The target is a plasmid stabilisation system protein from Alphaproteobacteria.

Target sequence: MIISGPAARDLDEILDYIAADNPAAAERVYKAIETAVQKLPQYPGLGRNGRHPETRELSVPGLPYLVVYHTSPDAVTILAVFHGARDLARALRERGQPG

Starting nanobody, numbered sequentially along the chain: QVQLQESGGGLVQAGGSLRLSCAASGRTYILGVMGWFRQAPGKEREFVAAINLKDGITYDADSVKGRFAISRDNAKNTVYLQMNSLKPEDTAVYYCAALKGFTTDLAEEHYLYWGQGTQVTVSS

Structure prediction before any mutation:
Amino acid sequence: MIISGPAARDLDEILDYIAADNPAAAERVYKAIETAVQKLPQYPGLGRNGRHPETRELSVPGLPYLVVYHTSPDAVTILAVFHGARDLARALRERGQPG
Amino acid sequence: QVQLQESGGGLVQAGGSLRLSCAASGRTYILGVMGWFRQAPGKEREFVAAINLKDGITYDADSVKGRFAISRDNAKNTVYLQMNSLKPEDTAVYYCAALKGFTTDLAEEHYLYWGQGTQVTVSS
Repeated sequence: MIISGPAARDLDEILDYIAADNPAAAERVYKAIETAVQKLPQYPGLGRNGRHPETRELSVPGLPYLVVYHTSPDAVTILAVFHGARDLARALRERGQPG
Repeated sequence: QVQLQESGGGLVQAGGSLRLSCAASGRTYILGVMGWFRQAPGKEREFVAAINLKDGITYDADSVKGRFAISRDNAKNTVYLQMNSLKPEDTAVYYCAALKGFTTDLAEEHYLYWGQGTQVTVSS
């Protein structure tokens, strides 16, 4: 499993935002996202079909985060992490993905 | 964010030993793998060794296998590279690097956090 540069920055920005008010919550959010995505190598179909071709979307249980990923025979690649559905379409357009 | 700081570089005679340290600070709970790369003058940067911070499994490049050992001290958020039987060809800048906790591919392009590097010089 691979995390893209943009997705890693998405995570850093999310955690920075939360940690400004509550550092312990930032760690808990990170662990929840980590636990959710670690299932993807064994269960790559766990998320729903994404809004863009060749992508899938995994909702993080109990939290308003959406992980965008794609699968190949060799790897699962995390493409983005968004807060809520509204951020998904905007951020994908900004990264040049069809939206 | 995460910062990585190397230390322990220096000048050593061939056949000697040196121990490098890399201390991580900041949001260290996001780190899953820490390791070392090196770059000799005129050469591309190459993988040296890595350790998975959760299970302690280590990975070594063939060129250093049996001579270098990576280890960790999780309480200090620090990894070490013990370099024994040093050769002039081990002369390089050594970089500490790290992966996020769910990344499983150790290829150089996936390492997101890098130190500034520490010089190791092995004289003949």

All structures and binding outcomes here were computed, and none was tested by experiment.

Step 1 made D105I and H110V in the binder's CDR3: predicted binding deteriorated sharply versus the starting design. H110 had rested against target I2, while D105 only grazed target M1 and I2. The mutant could not be placed confidently on the target, so the cause remained unclear.

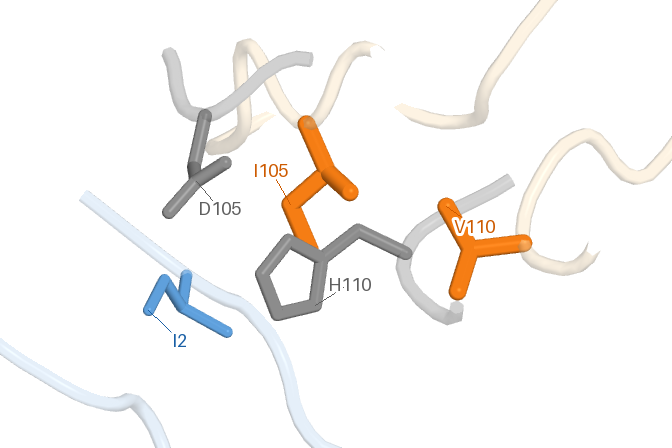
D105I and H110V near target I2, with old side chains gray, new ones orange and target residues blue. In every panel, a dashed line is a polar contact in that particular model; a bond that most other predictions lack is treated as absent in the text.

With I30T in CDR1 and T104S in CDR3, step 2 was expected to form the complex about as readily as the start. T30 kept isoleucine's packing and backbone hydrogen bond with target Y30, and S104 kept the hydrogen bonds to the backbone of target M1. Both edits retained something of the original: a branched shape at 30 and a hydroxyl at 104.

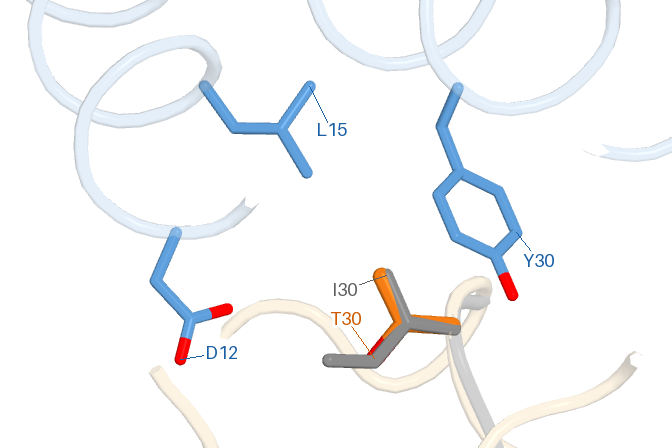
I30T with target D12, L15 and Y30.

Step 3, the CDR3 mutant K100F with L112H, had enhanced predicted binding and became the running best. K100 had formed a salt bridge with target D12 while lying against I3, A8 and L11. Phenylalanine gave up the bridge, kept that packing and reached target Y30, plausibly a better match for a hydrophobic patch. H112 settled against target A8, which leucine had scarcely reached, and hydrogen-bonded to D12. Either edit could have driven the gain.

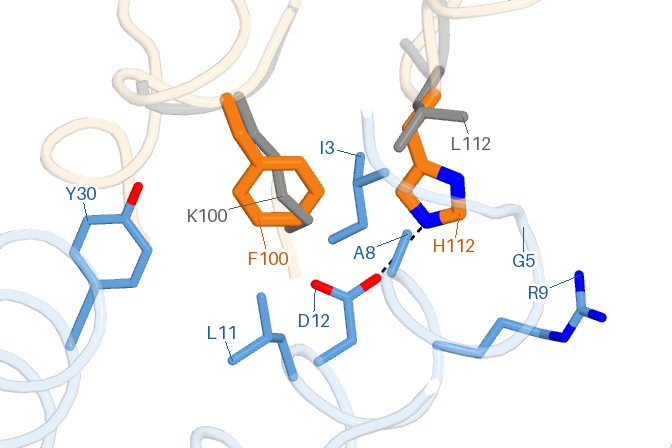
K100F and L112H with target I3, A8, L11, D12 and Y30.

Step 4 made Y29R in CDR1: modelled binding fell far below the running best. Tyrosine had lain against target E27 and Y30 and hydrogen-bonded to the E27 backbone. Arginine gained a salt bridge with E27 but lost both that hydrogen bond and Y30. An exposed charge pair was apparently poor compensation for the aromatic ring.

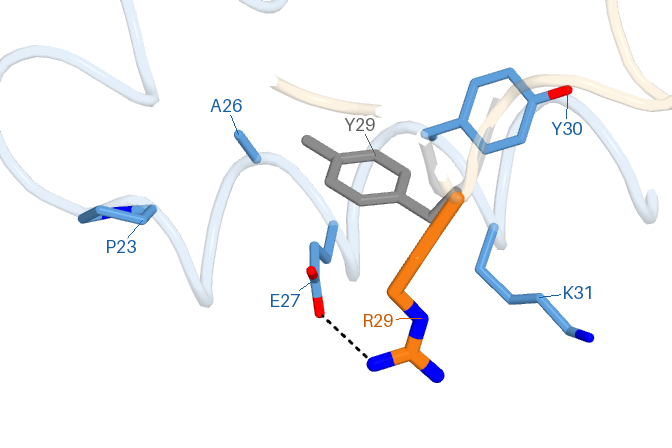
Y29R with target A26, E27, Y30 and K31.

When the binder took D105F and Y113S in CDR3 at step 5, its complex was predicted to form less readily. F105 met target I2 just as aspartate had. Y113 had covered and hydrogen-bonded to target D12, whereas the short serine made no lasting contact. That loss was the likelier cause, although contacts from binder Q1, Y29 and H112 also slipped.

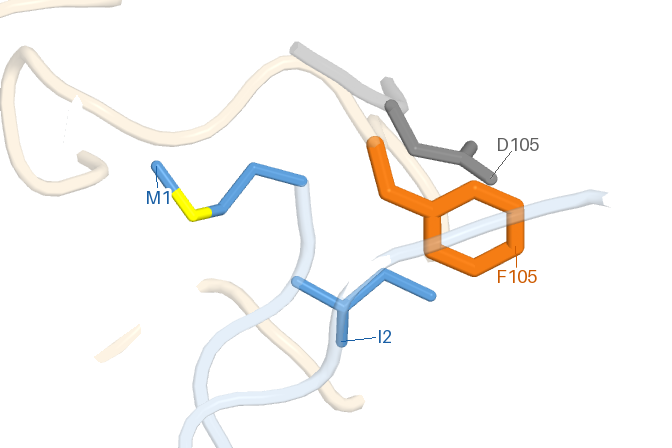
D105F with target M1 and I2.

In step 6, the CDR3 mutant G101R with T104Q showed diminished computed binding. R101 formed a salt bridge with target E34, but sat near the like-charged K31 and lost glycine's backbone hydrogen bond to target Y30. Q104 kept only the backbone-to-backbone bond with target M1. Charge repulsion and the missing threonine hydroxyl may both have contributed.

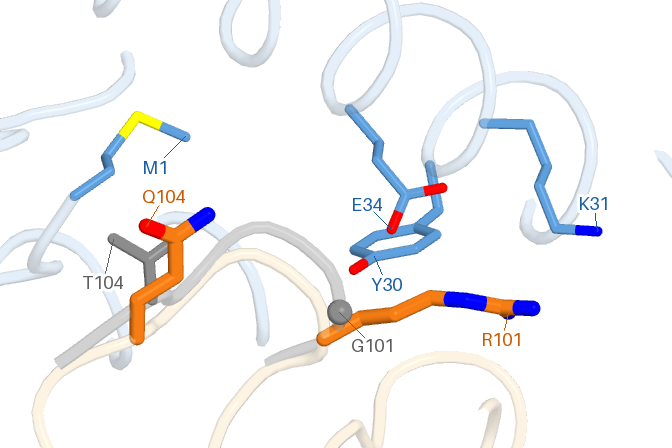
G101R and T104Q with target M1, Y30, K31 and E34.

Step 7 made R27N in CDR1: predicted binding improved, giving a new running best. Arginine had stretched over target L15 and D16, forming a salt bridge with D16. Asparagine hydrogen-bonded to D16 instead, while binder Y29 gained target A26 and released its bond to the E27 backbone. The shorter side chain may have let the loop sit more comfortably.

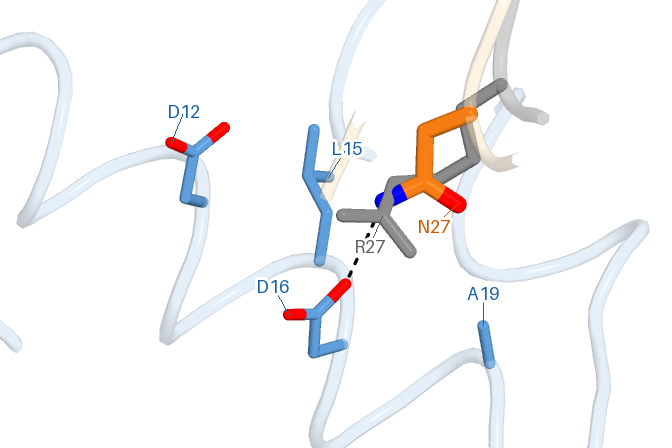
R27N with target D12, L15, D16 and A19.

Given N27R and T104S in step 8, the binder was expected to form its complex less readily than the running best. The salt bridge to target D16 returned, and S104 held target M1 as threonine had. However, binder Y29 lost target A26, F102 lost M1 and T103 lost I2. The restored bridge seemed not to offset this looser packing.

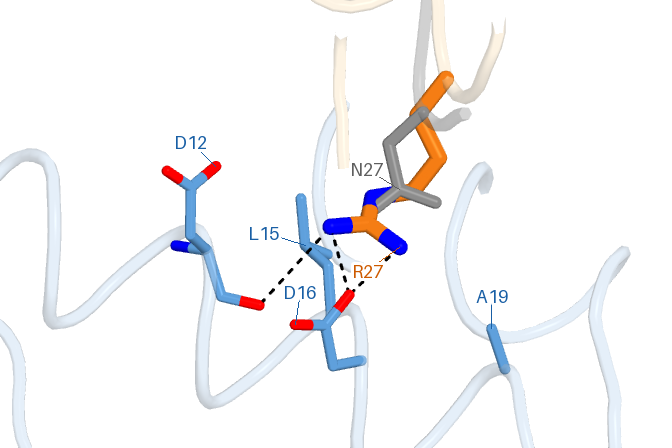
N27R with target D12, L15, D16 and A19.

Step 9 combined I30L with F102Y in CDR3, and predicted binding was greatly diminished. I30 had leaned on target Y30, and F102 had filled a largely hydrophobic site formed by target M1, I3, L11, Y30, E34, V37 and Q38. No reliable model of the mutant complex emerged, so contacts could not apportion the blame.

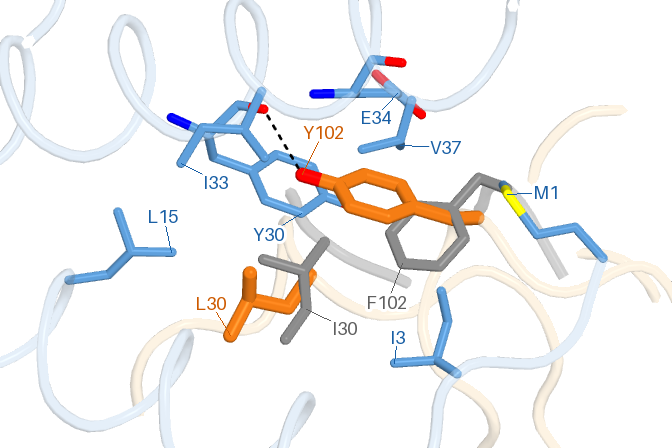
F102Y and I30L with target M1, I3, Y30, E34 and V37.

Step 10 made H110Y: computed binding held steady, and the running best stayed. Tyrosine rested on target I2 as histidine had, so the larger ring appeared to add nothing.

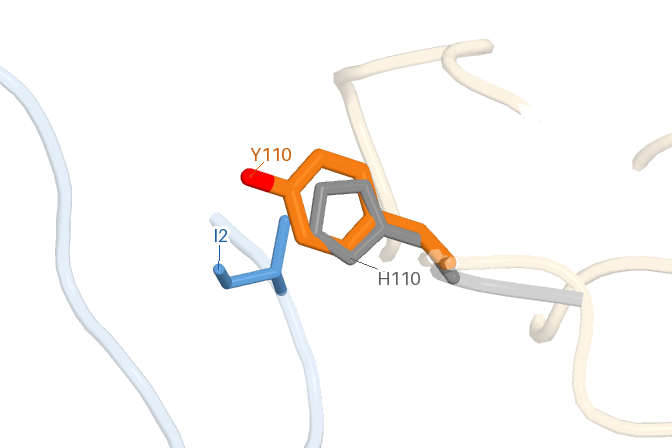
H110Y with target I2.

With F102V and H112T in step 11, the complex was predicted to form less readily. Valine reached only target E34 and V37, leaving most of phenylalanine's site uncovered. In the running best, H112 lay against target I3, S4 and A8 and hydrogen-bonded to the I3 backbone, but threonine merely brushed I3 and A8. Both replacements were probably too short.

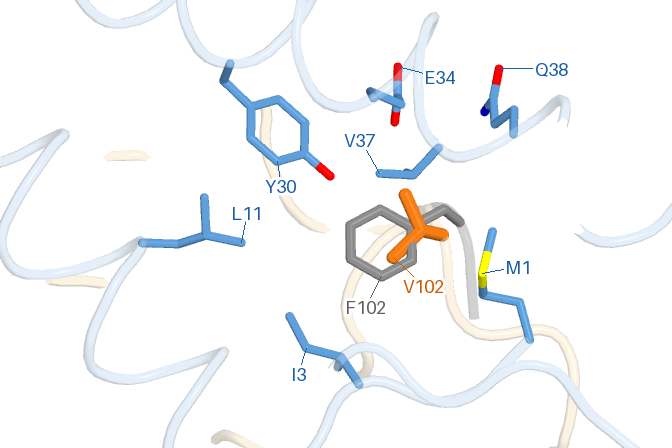
F102V with target M1, I3, L11, Y30, E34, V37 and Q38.

Step 12, mutant Y29L with H112S, had far weaker modelled binding. Leucine kept target E27 but lost A26 and Y30, and serine, like threonine before it, hardly reached the target. Binder Y113 also let go of target D12. New hydrogen bonds to D12 from binder V2 and N27 apparently could not make up for these losses.

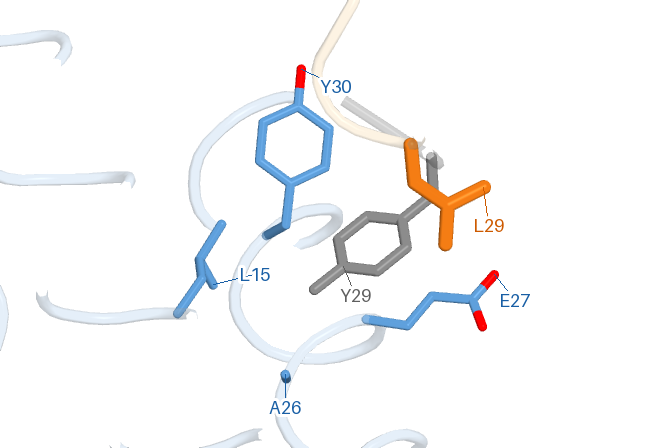
Y29L with target L15, A26, E27 and Y30.

Step 13 made F100T and F102Y: predicted binding deteriorated steeply. T100 lost target L11 and only skimmed I3, A8 and Y30, while Y102 retained just E34. The hydrophobic centre of the interface was largely uncovered, which probably explained the size of the drop.

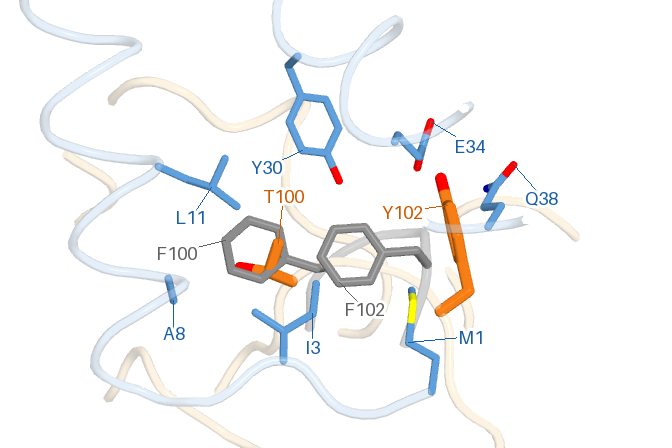
F102Y and F100T with target M1, I3, A8, L11, Y30 and E34.

After F102Y and T104N in step 14, the complex was expected to form less readily. Y102 met target M1, Y30, E34 and V37 but lost I3, L11 and Q38, perhaps because its hydroxyl resisted burial. N104 lost threonine's hydrogen bonds to target M1, so the two effects could not be separated.

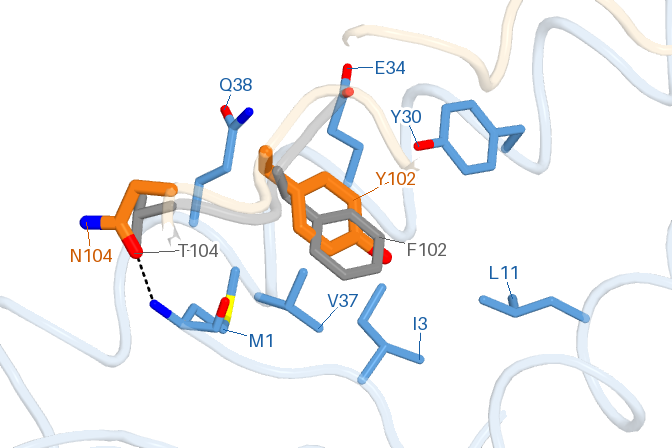
F102Y and T104N with target M1, I3, L11, Y30, E34, V37 and Q38.

For step 15, mutant I30L with F102L, computed binding was severely diminished. L30 still touched target Y30. L102 kept target I3, E34, V37 and Q38 but lost M1, L11 and Y30. The thinner packing was one suspect. Another was I30L, also present in step 9: unlike isoleucine and threonine, leucine does not branch next to the backbone, which might matter for the loop's shape.

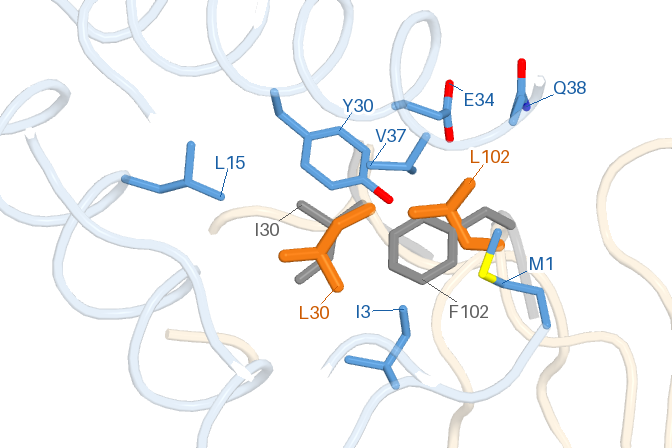
F102L and I30L with target M1, I3, L15, Y30, E34, V37 and Q38.

Step 16 made Y29R and I30L: predicted binding deteriorated drastically. Both original residues had rested on target Y30, and the mutant had no dependable placement. Y29R had already been costly alone, so this revealed little about I30L.

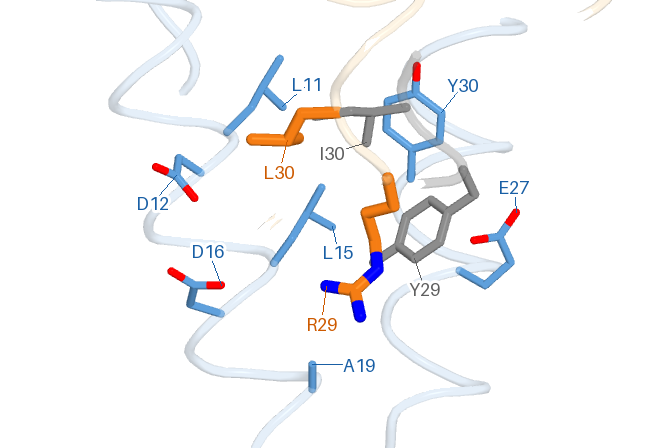
Y29R and I30L with target L15, E27 and Y30.

With N27R and G101S in step 17, the complex was expected to form about as readily as that of the running best, which was kept. Arginine again bridged to target D16, and binder Y29 again lost target A26. S101 hydrogen-bonded to target Y30 and E34, which glycine had only grazed. Since R27N alone had helped, the serine may have offset the cost of reversing it.

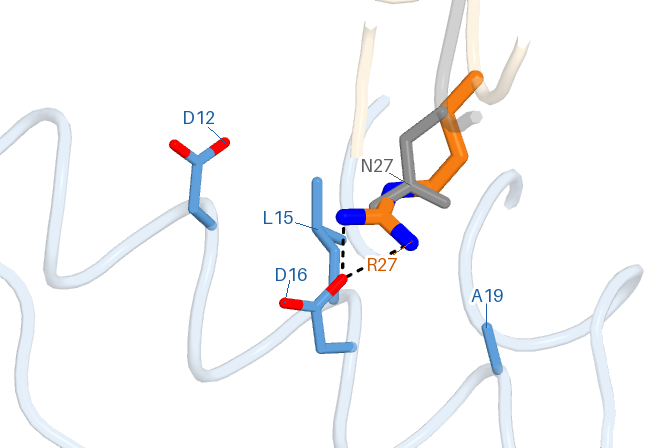
N27R with target D12, L15, D16 and A19.

Step 18, mutant Y29L with K54N in CDR2, showed much diminished predicted binding. L29 kept target E27 and Y30 but lost A26, and binder N27 lost its bond to target D16. N54 made no stable contact, though lysine had by then been only marginally near target E34. Together with the earlier edits at 29, this pointed to a need for tyrosine's broad ring.

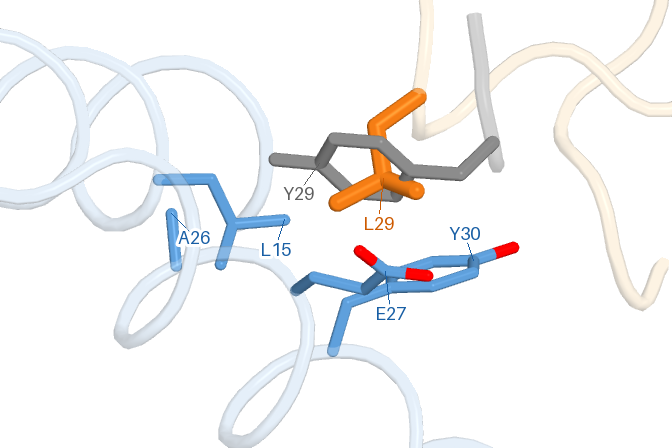
Y29L with target L15, A26, E27 and Y30.

Step 19 made F102L and H110N: predicted binding improved, and this became the running best. L102 again held target I3, E34, V37 and Q38 without M1, L11 or Y30, and N110 drew back from target I2. These reduced contacts did not explain the gain, and neither edit was tried alone. Leucine could evidently serve at 102, however, which shifted suspicion for step 15 toward I30L.

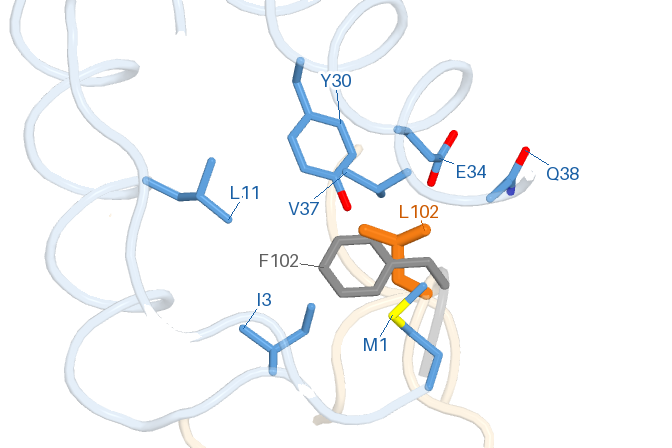
F102L with target M1, I3, L11, Y30, E34, V37 and Q38.

The overall best carried R27N, K100F, F102L, H110N and L112H. Its interface was modelled with confidence, and its predicted binding was far better than the start's.

Final sequence: QVQLQESGGGLVQAGGSLRLSCAASGNTYILGVMGWFRQAPGKEREFVAAINLKDGITYDADSVKGRFAISRDNAKNTVYLQMNSLKPEDTAVYYCAALFGLTTDLAEENYHYWGQGTQVTVSS

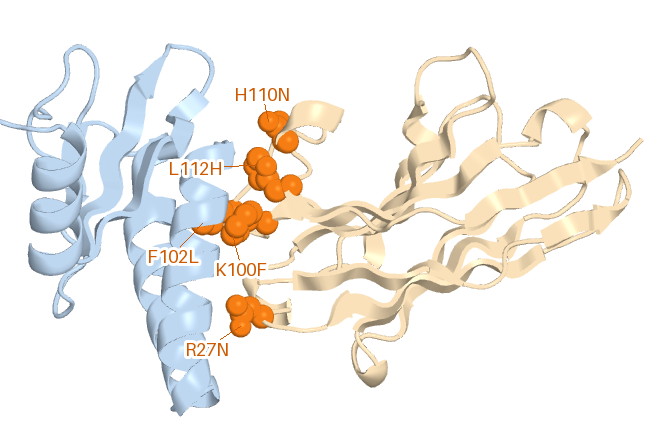
The final complex, with the target pale blue, the binder pale orange and the changed side chains as orange spheres.

For this target, the predictions favored hydrophobic cover from CDR3: phenylalanine at binder 100 over target I3, A8, L11 and Y30, and leucine or phenylalanine at 102 against target I3, E34, V37 and Q38. In CDR1, they favored Y29 and I30 against target Y30, with threonine apparently tolerated at 30.

Around that centre, they favored uncharged hydrogen-bonding side chains on the binder: N27 for target D16, threonine or perhaps serine at 104 for the M1 backbone, H112 for the I3 backbone and Y113 for D12.

They disfavored replacing binder Y29 and, with less certainty because the edits came in pairs, leucine at 30, tyrosine or valine at 102, amides at 104 and small residues at 100, 112 or 113. Arginines introduced at 27, 29 or 101 formed salt bridges with the target's acidic residues, but none of those designs improved predicted binding.